Side-chain substitutions in a nanobody designed against IscA

Target, the Fe-S cluster assembly iron-binding protein IscA from Pseudonocardiaceae: MTARRAPEGRTVLDIDETAISAIKELTDAAGVAPRGGLRIARTPDQRFDLSIAARPGGDDEVVTSEDGARVFLEPRAAEVLSEKVLDVRTDDDGRFHFGVYPKL

Starting binder, a nanobody (VHH) of 118 residues: QWQLVESGGGLVQAGGSLRLSCTASGFTFSSQVMGWYRQTAGNEREWVAFIKTNGGTYYADSVKGRFTISRDNAKNTVYLQMNSLKPEDTAVYYCATIIYLDDGKQSWGQGTPVTVSS

Computed backbone of the complex, before any changes:
Amino acid sequence: MTARRAPEGRTVLDIDETAISAIKELTDAAGVAPRGGLRIARTPDQRFDLSIAARPGGDDEVVTSEDGARVFLEPRAAEVLSEKVLDVRTDDDGRFHFGVYPKL
Amino acid sequence: QWQLVESGGGLVQAGGSLRLSCTASGFTFSSQVMGWYRQTAGNEREWVAFIKTNGGTYYADSVKGRFTISRDNAKNTVYLQMNSLKPEDTAVYYCATIIYLDDGKQSWGQGTPVTVSS
Repeated sequence: MTARRAPEGRTVLDIDETAISAIKELTDAAGVAPRGGLRIARTPDQRFDLSIAARPGGDDEVVTSEDGARVFLEPRAAEVLSEKVLDVRTDDDGRFHFGVYPKL
Repeated sequence: QWQLVESGGGLVQAGGSLRLSCTASGFTFSSQVMGWYRQTAGNEREWVAFIKTNGGTYYADSVKGRFTISRDNAKNTVYLQMNSLKPEDTAVYYCATIIYLDDGKQSWGQGTPVTVSS
């Protein structure tokens, strides 16, 4: 298990290995690998919009896993998701549902 | 509808132990990251421990070495074994899923109170 933390107390979003696998599957299926990624944006109503994107938005923070999966964080999402771990569950229909929990 | 039910809280003296249980229904438990949180009066809920689907565990620093999270997928149940309890562990303990980004929601139980006397 690899721990990472940003200088001056902000820790970059960590991506769990199960989420890495899901992102790679989704980006391959969408035809945007290897440069594409999961884009996460904060909506005005304090929710998140998730999409598979070919490239980051202009101001996005890009998080790349050790295995090359990419997450593009719109600036407000990057702030809210700092110090979190991105994980995923797969439902009975095979759909991915991404979620977060705190990290140390 | 997803339901989580905690049990096992109570009164215990400092240095004692309790085991909390949380039984889930209405979803595929084995595919869920599950966690325990706690809340003291006047404060936000703080996370305590998480257990991943592969069995990997994470703990807040304040409980490392004293608390153990575990799961029994056959019983749809997650446990929190709390040893060497301190008065500062006094809180209502909640079991929860992680927060899902697609709807911003998190499933919670009703909470089970734990009081640790000095």

The site centered on the target strand running from F96 to P102. The binder's CDR3 lay along it, making backbone hydrogen bonds to target F98 and V100, while CDR2 and framework residues covered target Y101, P102 and L104. Numbering is sequential along each chain and follows no antibody scheme. All structures and binding outcomes here are computed predictions, not experimental measurements.

1. The first mutant changed G to D at position 104, in CDR3, where the glycine had only grazed target R47. It ranked worse than the starting design, which remained the baseline. The mutant could not be placed reliably on the target, so no contacts were available to explain the result.

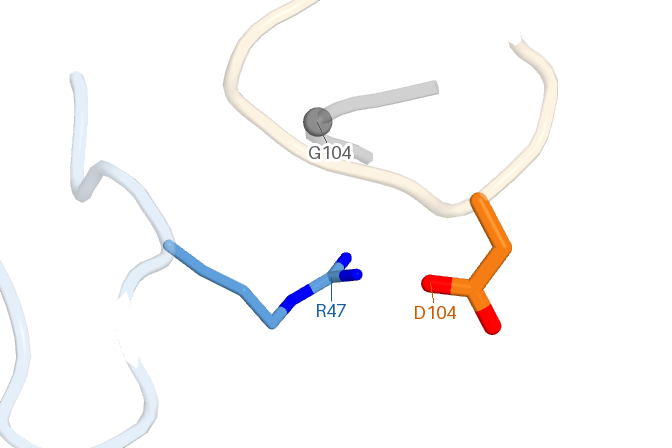
G to D at position 104, overlaid on the earlier pose near target R47, with the old residue gray, the new one orange and the target blue. The close-ups each come from a single predicted structure, whose polar contacts are dashed; some don't hold up in repeat predictions, and the text doesn't count them.

2. This mutant combined F to W at position 50, in CDR2, with Y to F at position 100, in CDR3. The phenylalanine had rested on target Y101 and P102, and the tyrosine on target R89, H97 and G99. The calculation disfavored the pair and again gave no trustworthy binding mode. Either the larger ring or the missing hydroxyl could have been responsible.

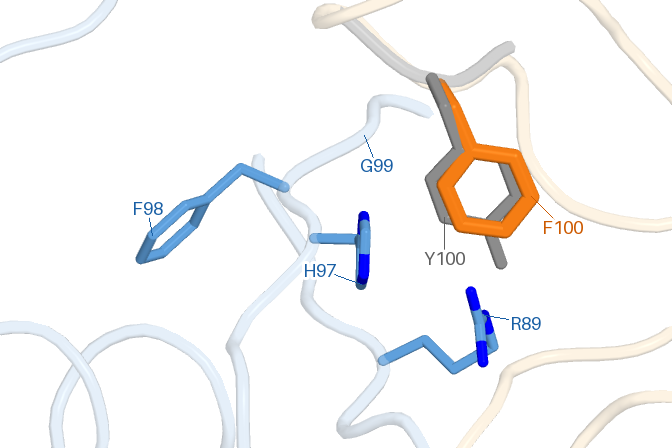
Y to F at position 100, with target R89, H97, F98 and G99.

3. Next came I to Y at position 99, where the isoleucine had made a main-chain hydrogen bond to target V100. Predicted affinity was higher, and this became the baseline. The tyrosine kept that bond and also packed against target F48 and V100, probably because its ring reached hydrophobic surface that isoleucine had left uncovered. Binder Y58 also gained packing with target L104, and binder D102 with target H97.

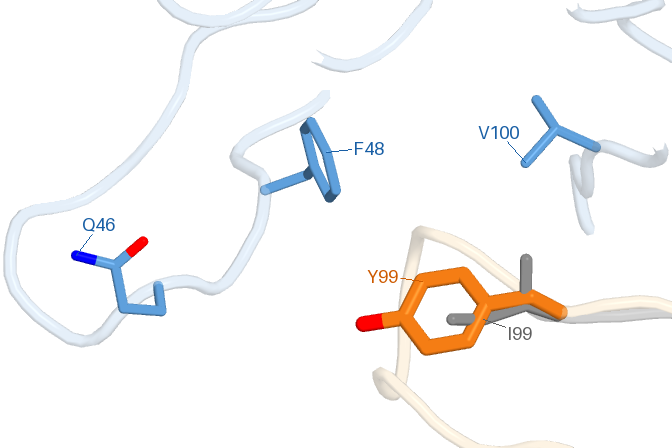
I to Y at position 99, with target Q46, F48 and V100.

4. Two CDR3 neighbors changed together, D to E at position 103 and G to D at position 104. The former had hydrogen-bonded through its backbone to target R47, which the glycine only brushed. The mutant ranked better, and both substitutions were kept. Binder E103 formed a salt bridge with target R89 and lay against target H97, while binder D104 packed and paired its charge with target R47. Binder L101 also reached target L81, and binder D102 bonded to the backbone of target F98. Giving each arginine an acidic partner plausibly helped. Since D104 alone had ranked worse in the starting design, its effect may have depended on binder E103 or Y99.

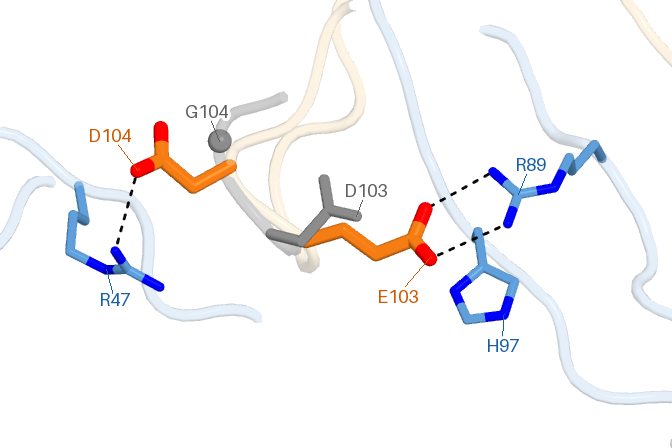
D to E at position 103 and G to D at position 104, with target R47, R89 and H97.

5. Y to L at position 99 replaced the ring that lay against target F48. The substitution was computed to be unfavorable. Leucine preserved the backbone bond to target V100 but missed F48, suggesting that hydrophobicity was insufficient without the ring's reach or shape.

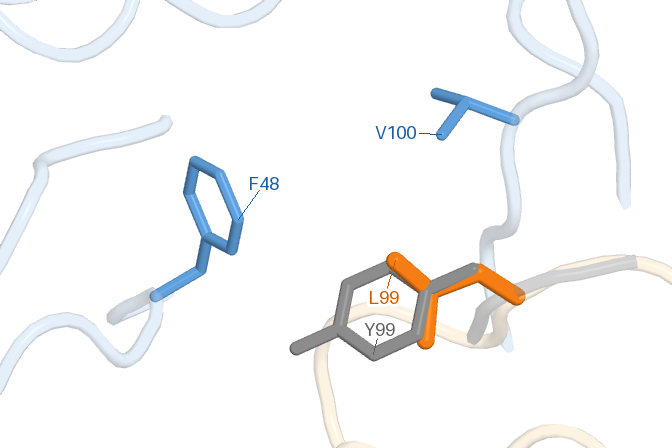
Y to L at position 99, with target F48 and V100.

6. D to Q at position 102 was paired with D to E at position 104. Binder D102 had packed against target H97 and hydrogen-bonded to both it and the target F98 backbone, while binder D104 had paired with target R47. Predicted affinity was lower. The glutamate retained the salt bridge, but the glutamine exchanged its predecessor's contacts for packing on target L50. Contacts from binder Y99 to target F48 and binder L101 to target L81 also disappeared. Position 102 seemed the likelier cause, although the two substitutions were not separated.

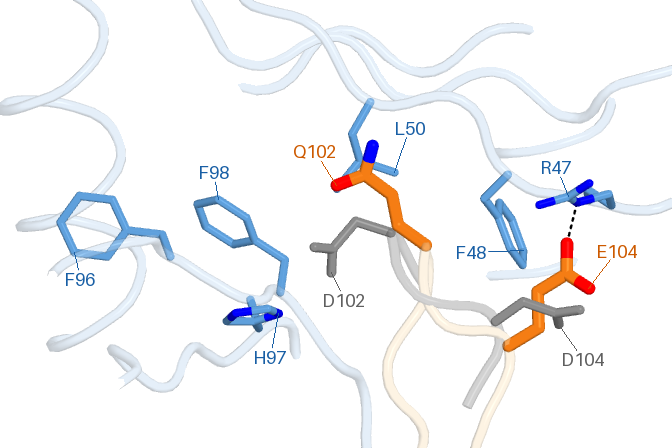
D to Q at position 102 and D to E at position 104, with target R47, L50, H97 and F98.

7. Y to E at position 99 put an acid where the ring had met target F48. This mutant ranked far worse. The backbone bond to target V100 survived, but the F48 packing did not, and binder D102 and E103 also lost contacts. A carboxylate beside hydrophobic surface probably paid to shed water and gained little in return.

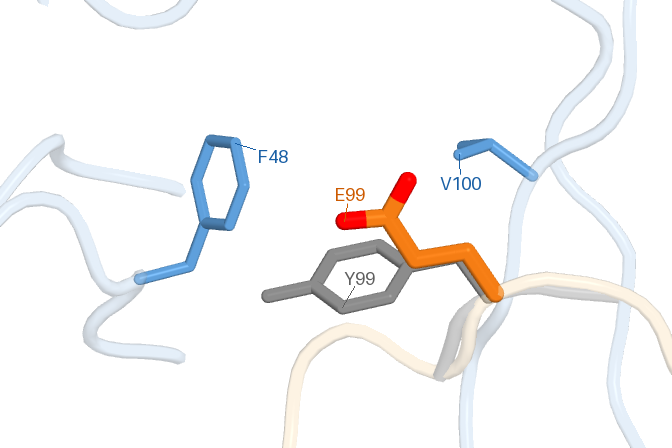
Y to E at position 99, with target F48 and V100.

8. Y to P at position 99 altered the same residue, which touched target F48 and bonded to target V100. The calculation strongly disfavored it. A backbone bond to V100 persisted in the model, but the ring packing was gone and binder V33, D102 and E103 lost contacts. Proline, with its restricted backbone and missing amide hydrogen, was probably ill suited to this strand pairing.

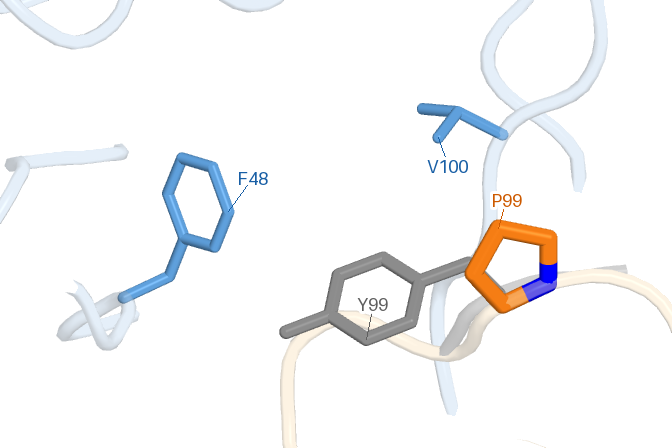
Y to P at position 99, with target F48 and V100.

9. In CDR2, Y to R at position 58 replaced a ring that leaned on target L104. The substitution was expected to enhance affinity and joined the baseline. The arginine made only glancing contact with target V85 and K103, which did not explain the gain.

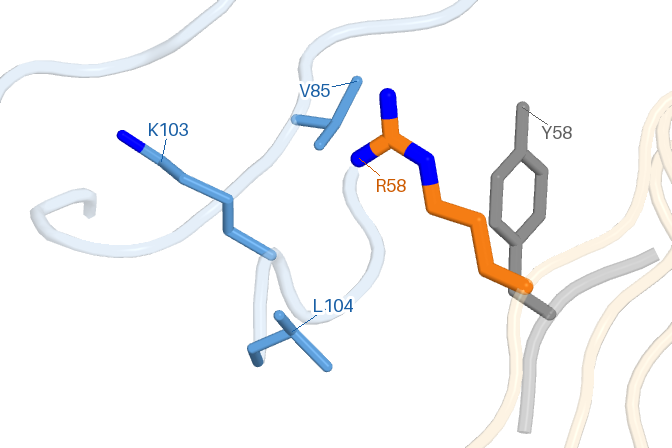
Y to R at position 58, with target V85, K103 and L104.

10. D to W at position 102 replaced the aspartate bonded to target H97 and F98. The mutant ranked worse. Tryptophan settled against target D49 instead, and the salt bridge from binder E103 to target R89 was lost. A few new contacts elsewhere apparently could not make up for the disrupted polar network.

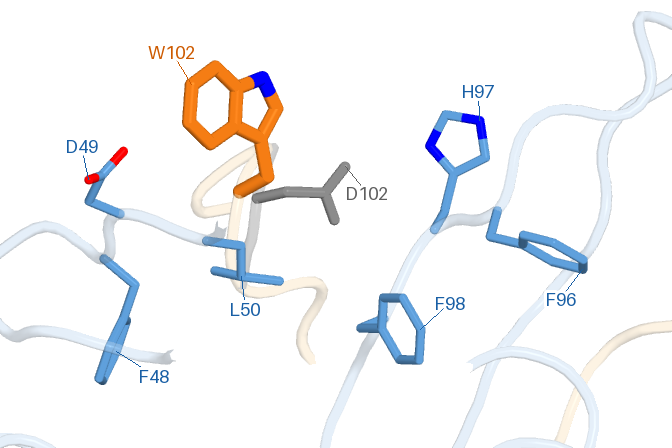
D to W at position 102, with target D49, H97 and F98.

11. D to N at position 102 exchanged that same partner of target H97 and F98 for a neutral amide of similar size. Predicted affinity was much lower. Asparagine made neither hydrogen bond and merely skimmed target L50 and F98. With the shape almost unchanged, this pointed to a need for the carboxylate's charge or its two acceptor oxygens.

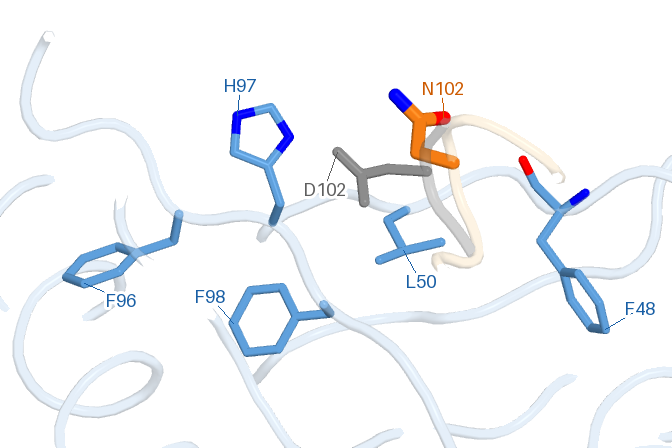
D to N at position 102, with target L50, H97 and F98.

12. L to V at position 101 came with D to Y at position 102. The leucine had sat among target F48, L50, L81 and V100, and the aspartate had engaged target H97 and F98. The combination was computed to be unfavorable. Valine kept the backbone bond to target F98 and traded packing on L81 for F98, while tyrosine touched only target L50. Binder E103 also lost its salt bridge. The result resembled the other replacements of D102, so valine's share remained unknown.

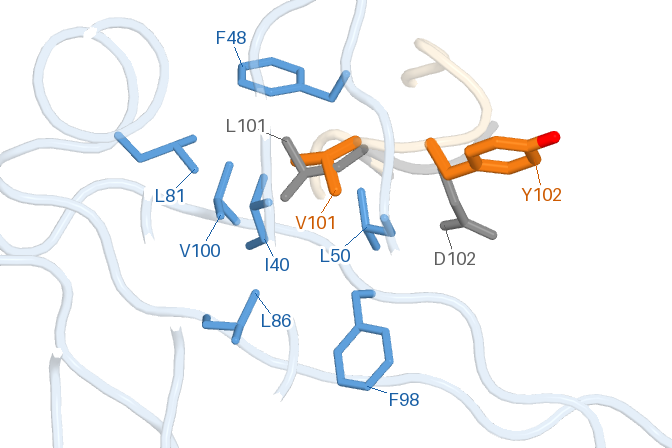
L to V at position 101 and D to Y at position 102, with target F48, L50, L81, F98 and V100.

13. D to T at position 104 replaced the acid paired with target R47. This was expected to reduce affinity. Threonine scarcely reached the arginine, supporting the idea that the salt bridge and its accompanying packing were useful in this version of the loop.

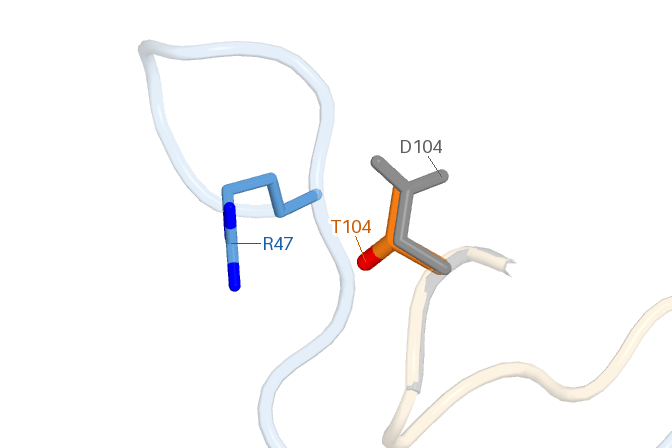
D to T at position 104, with target R47.

14. Y to Q at position 100 replaced the ring lying across target R89, H97 and G99. The mutant ranked far worse than the baseline. Glutamine hydrogen-bonded to target R89 but reproduced none of the packing, and neighboring CDR3 contacts rearranged. The broad ring probably both covered the strand and helped position the loop.

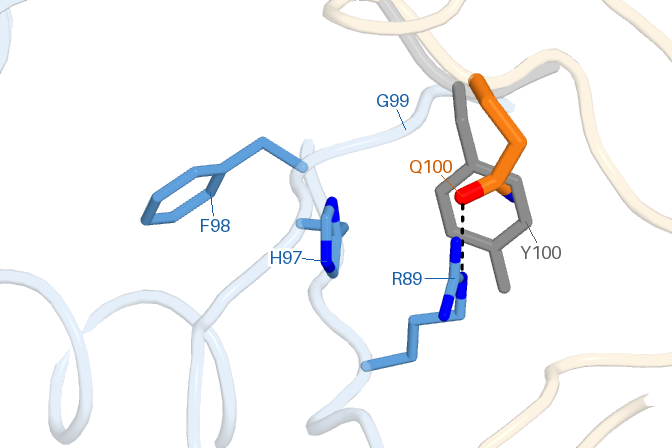
Y to Q at position 100, with target R89, H97, F98 and G99.

15. F to V at position 29 changed a CDR1 residue that had no persistent contact with the target. The calculation favored it, and it was carried forward. Valine also stayed clear of the target, although binder I98 gained packing against target V100. An indirect effect on loop conformation was possible, but the contacts did not establish one.

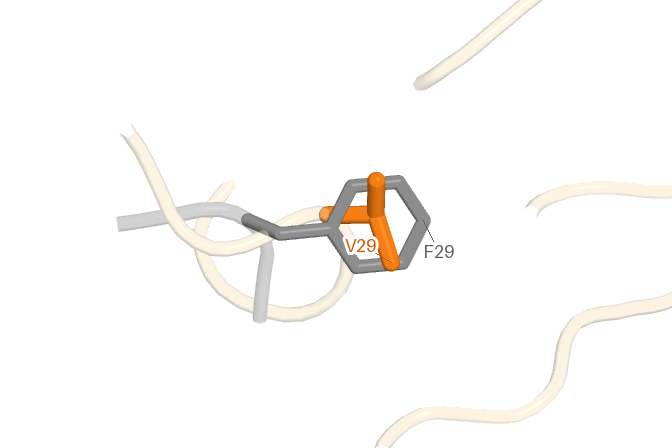
F to V at position 29, with no target residue near enough to be drawn.

16. Y to S at position 100 was combined with D to R at position 104. The tyrosine had covered target R89, H97, F98 and G99, and the aspartate had paired with target R47. The pair was computed to be strongly unfavorable, and no dependable complex emerged. Loss of the ring and repulsion between arginines were both plausible causes.

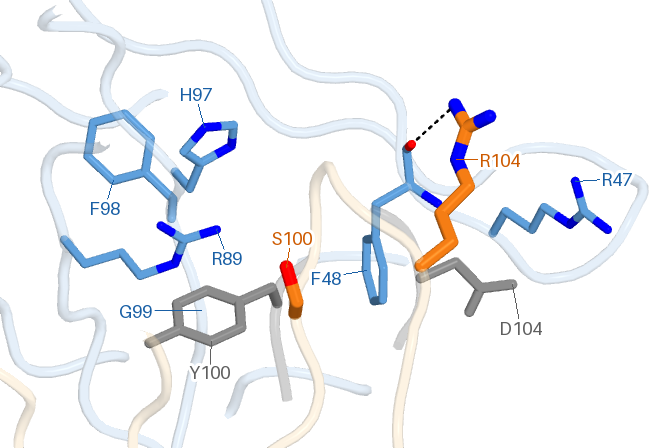
Y to S at position 100 and D to R at position 104, with target R47, R89, H97, F98 and G99.

17. I to A at position 98 shortened a side chain that touched target G99, V100 and Y101. Predicted affinity was essentially unchanged, and the baseline kept isoleucine. Alanine contacted only target G99. New packing of binder Y37 on target P102 and binder Y99 on target V100 may have offset the losses.

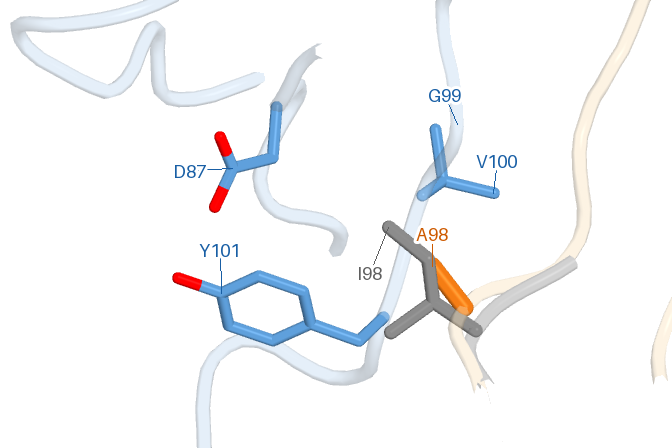
I to A at position 98, with target D87, G99, V100 and Y101.

The best design was mutant 15, which ranked far better than the start and had a confidently predicted interface. It carried F to V at position 29, Y to R at position 58, I to Y at position 99, D to E at position 103 and G to D at position 104.

Final sequence: QWQLVESGGGLVQAGGSLRLSCTASGFTVSSQVMGWYRQTAGNEREWVAFIKTNGGTRYADSVKGRFTISRDNAKNTVYLQMNSLKPEDTAVYYCATIYYLDEDKQSWGQGTPVTVSS

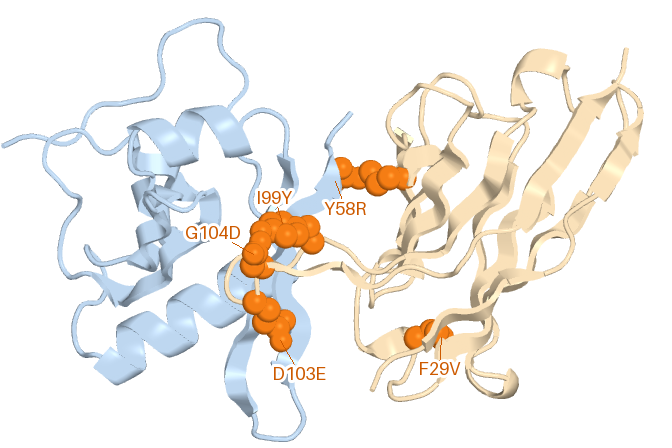
The final complex, with the target pale blue, the binder pale orange and the side chains that differ from the start as orange spheres.

Against this target, the predictions favored a CDR3 that paired its backbone with target F98 and V100 and carried tyrosines at binder positions 99 and 100, the first against target F48 and the second across target R89 and H97. Binder L101 filled the adjoining hydrophobic patch, and binder W47 and F50 covered the region around target P102, though none of these three was varied alone. The predictions also favored three consecutive acids on the binder: D102 for target H97 and the F98 backbone, E103 for target R89, and D104 for target R47, the last only in the remodeled loop. Binder R58 and V29 were preferred without a clear structural reason, and position 98 tolerated alanine. The calculation disfavored giving up either tyrosine, especially for glutamate or proline at 99 or glutamine at 100, removing the acid at 104 once it was paired, and every tested replacement of D102, even asparagine.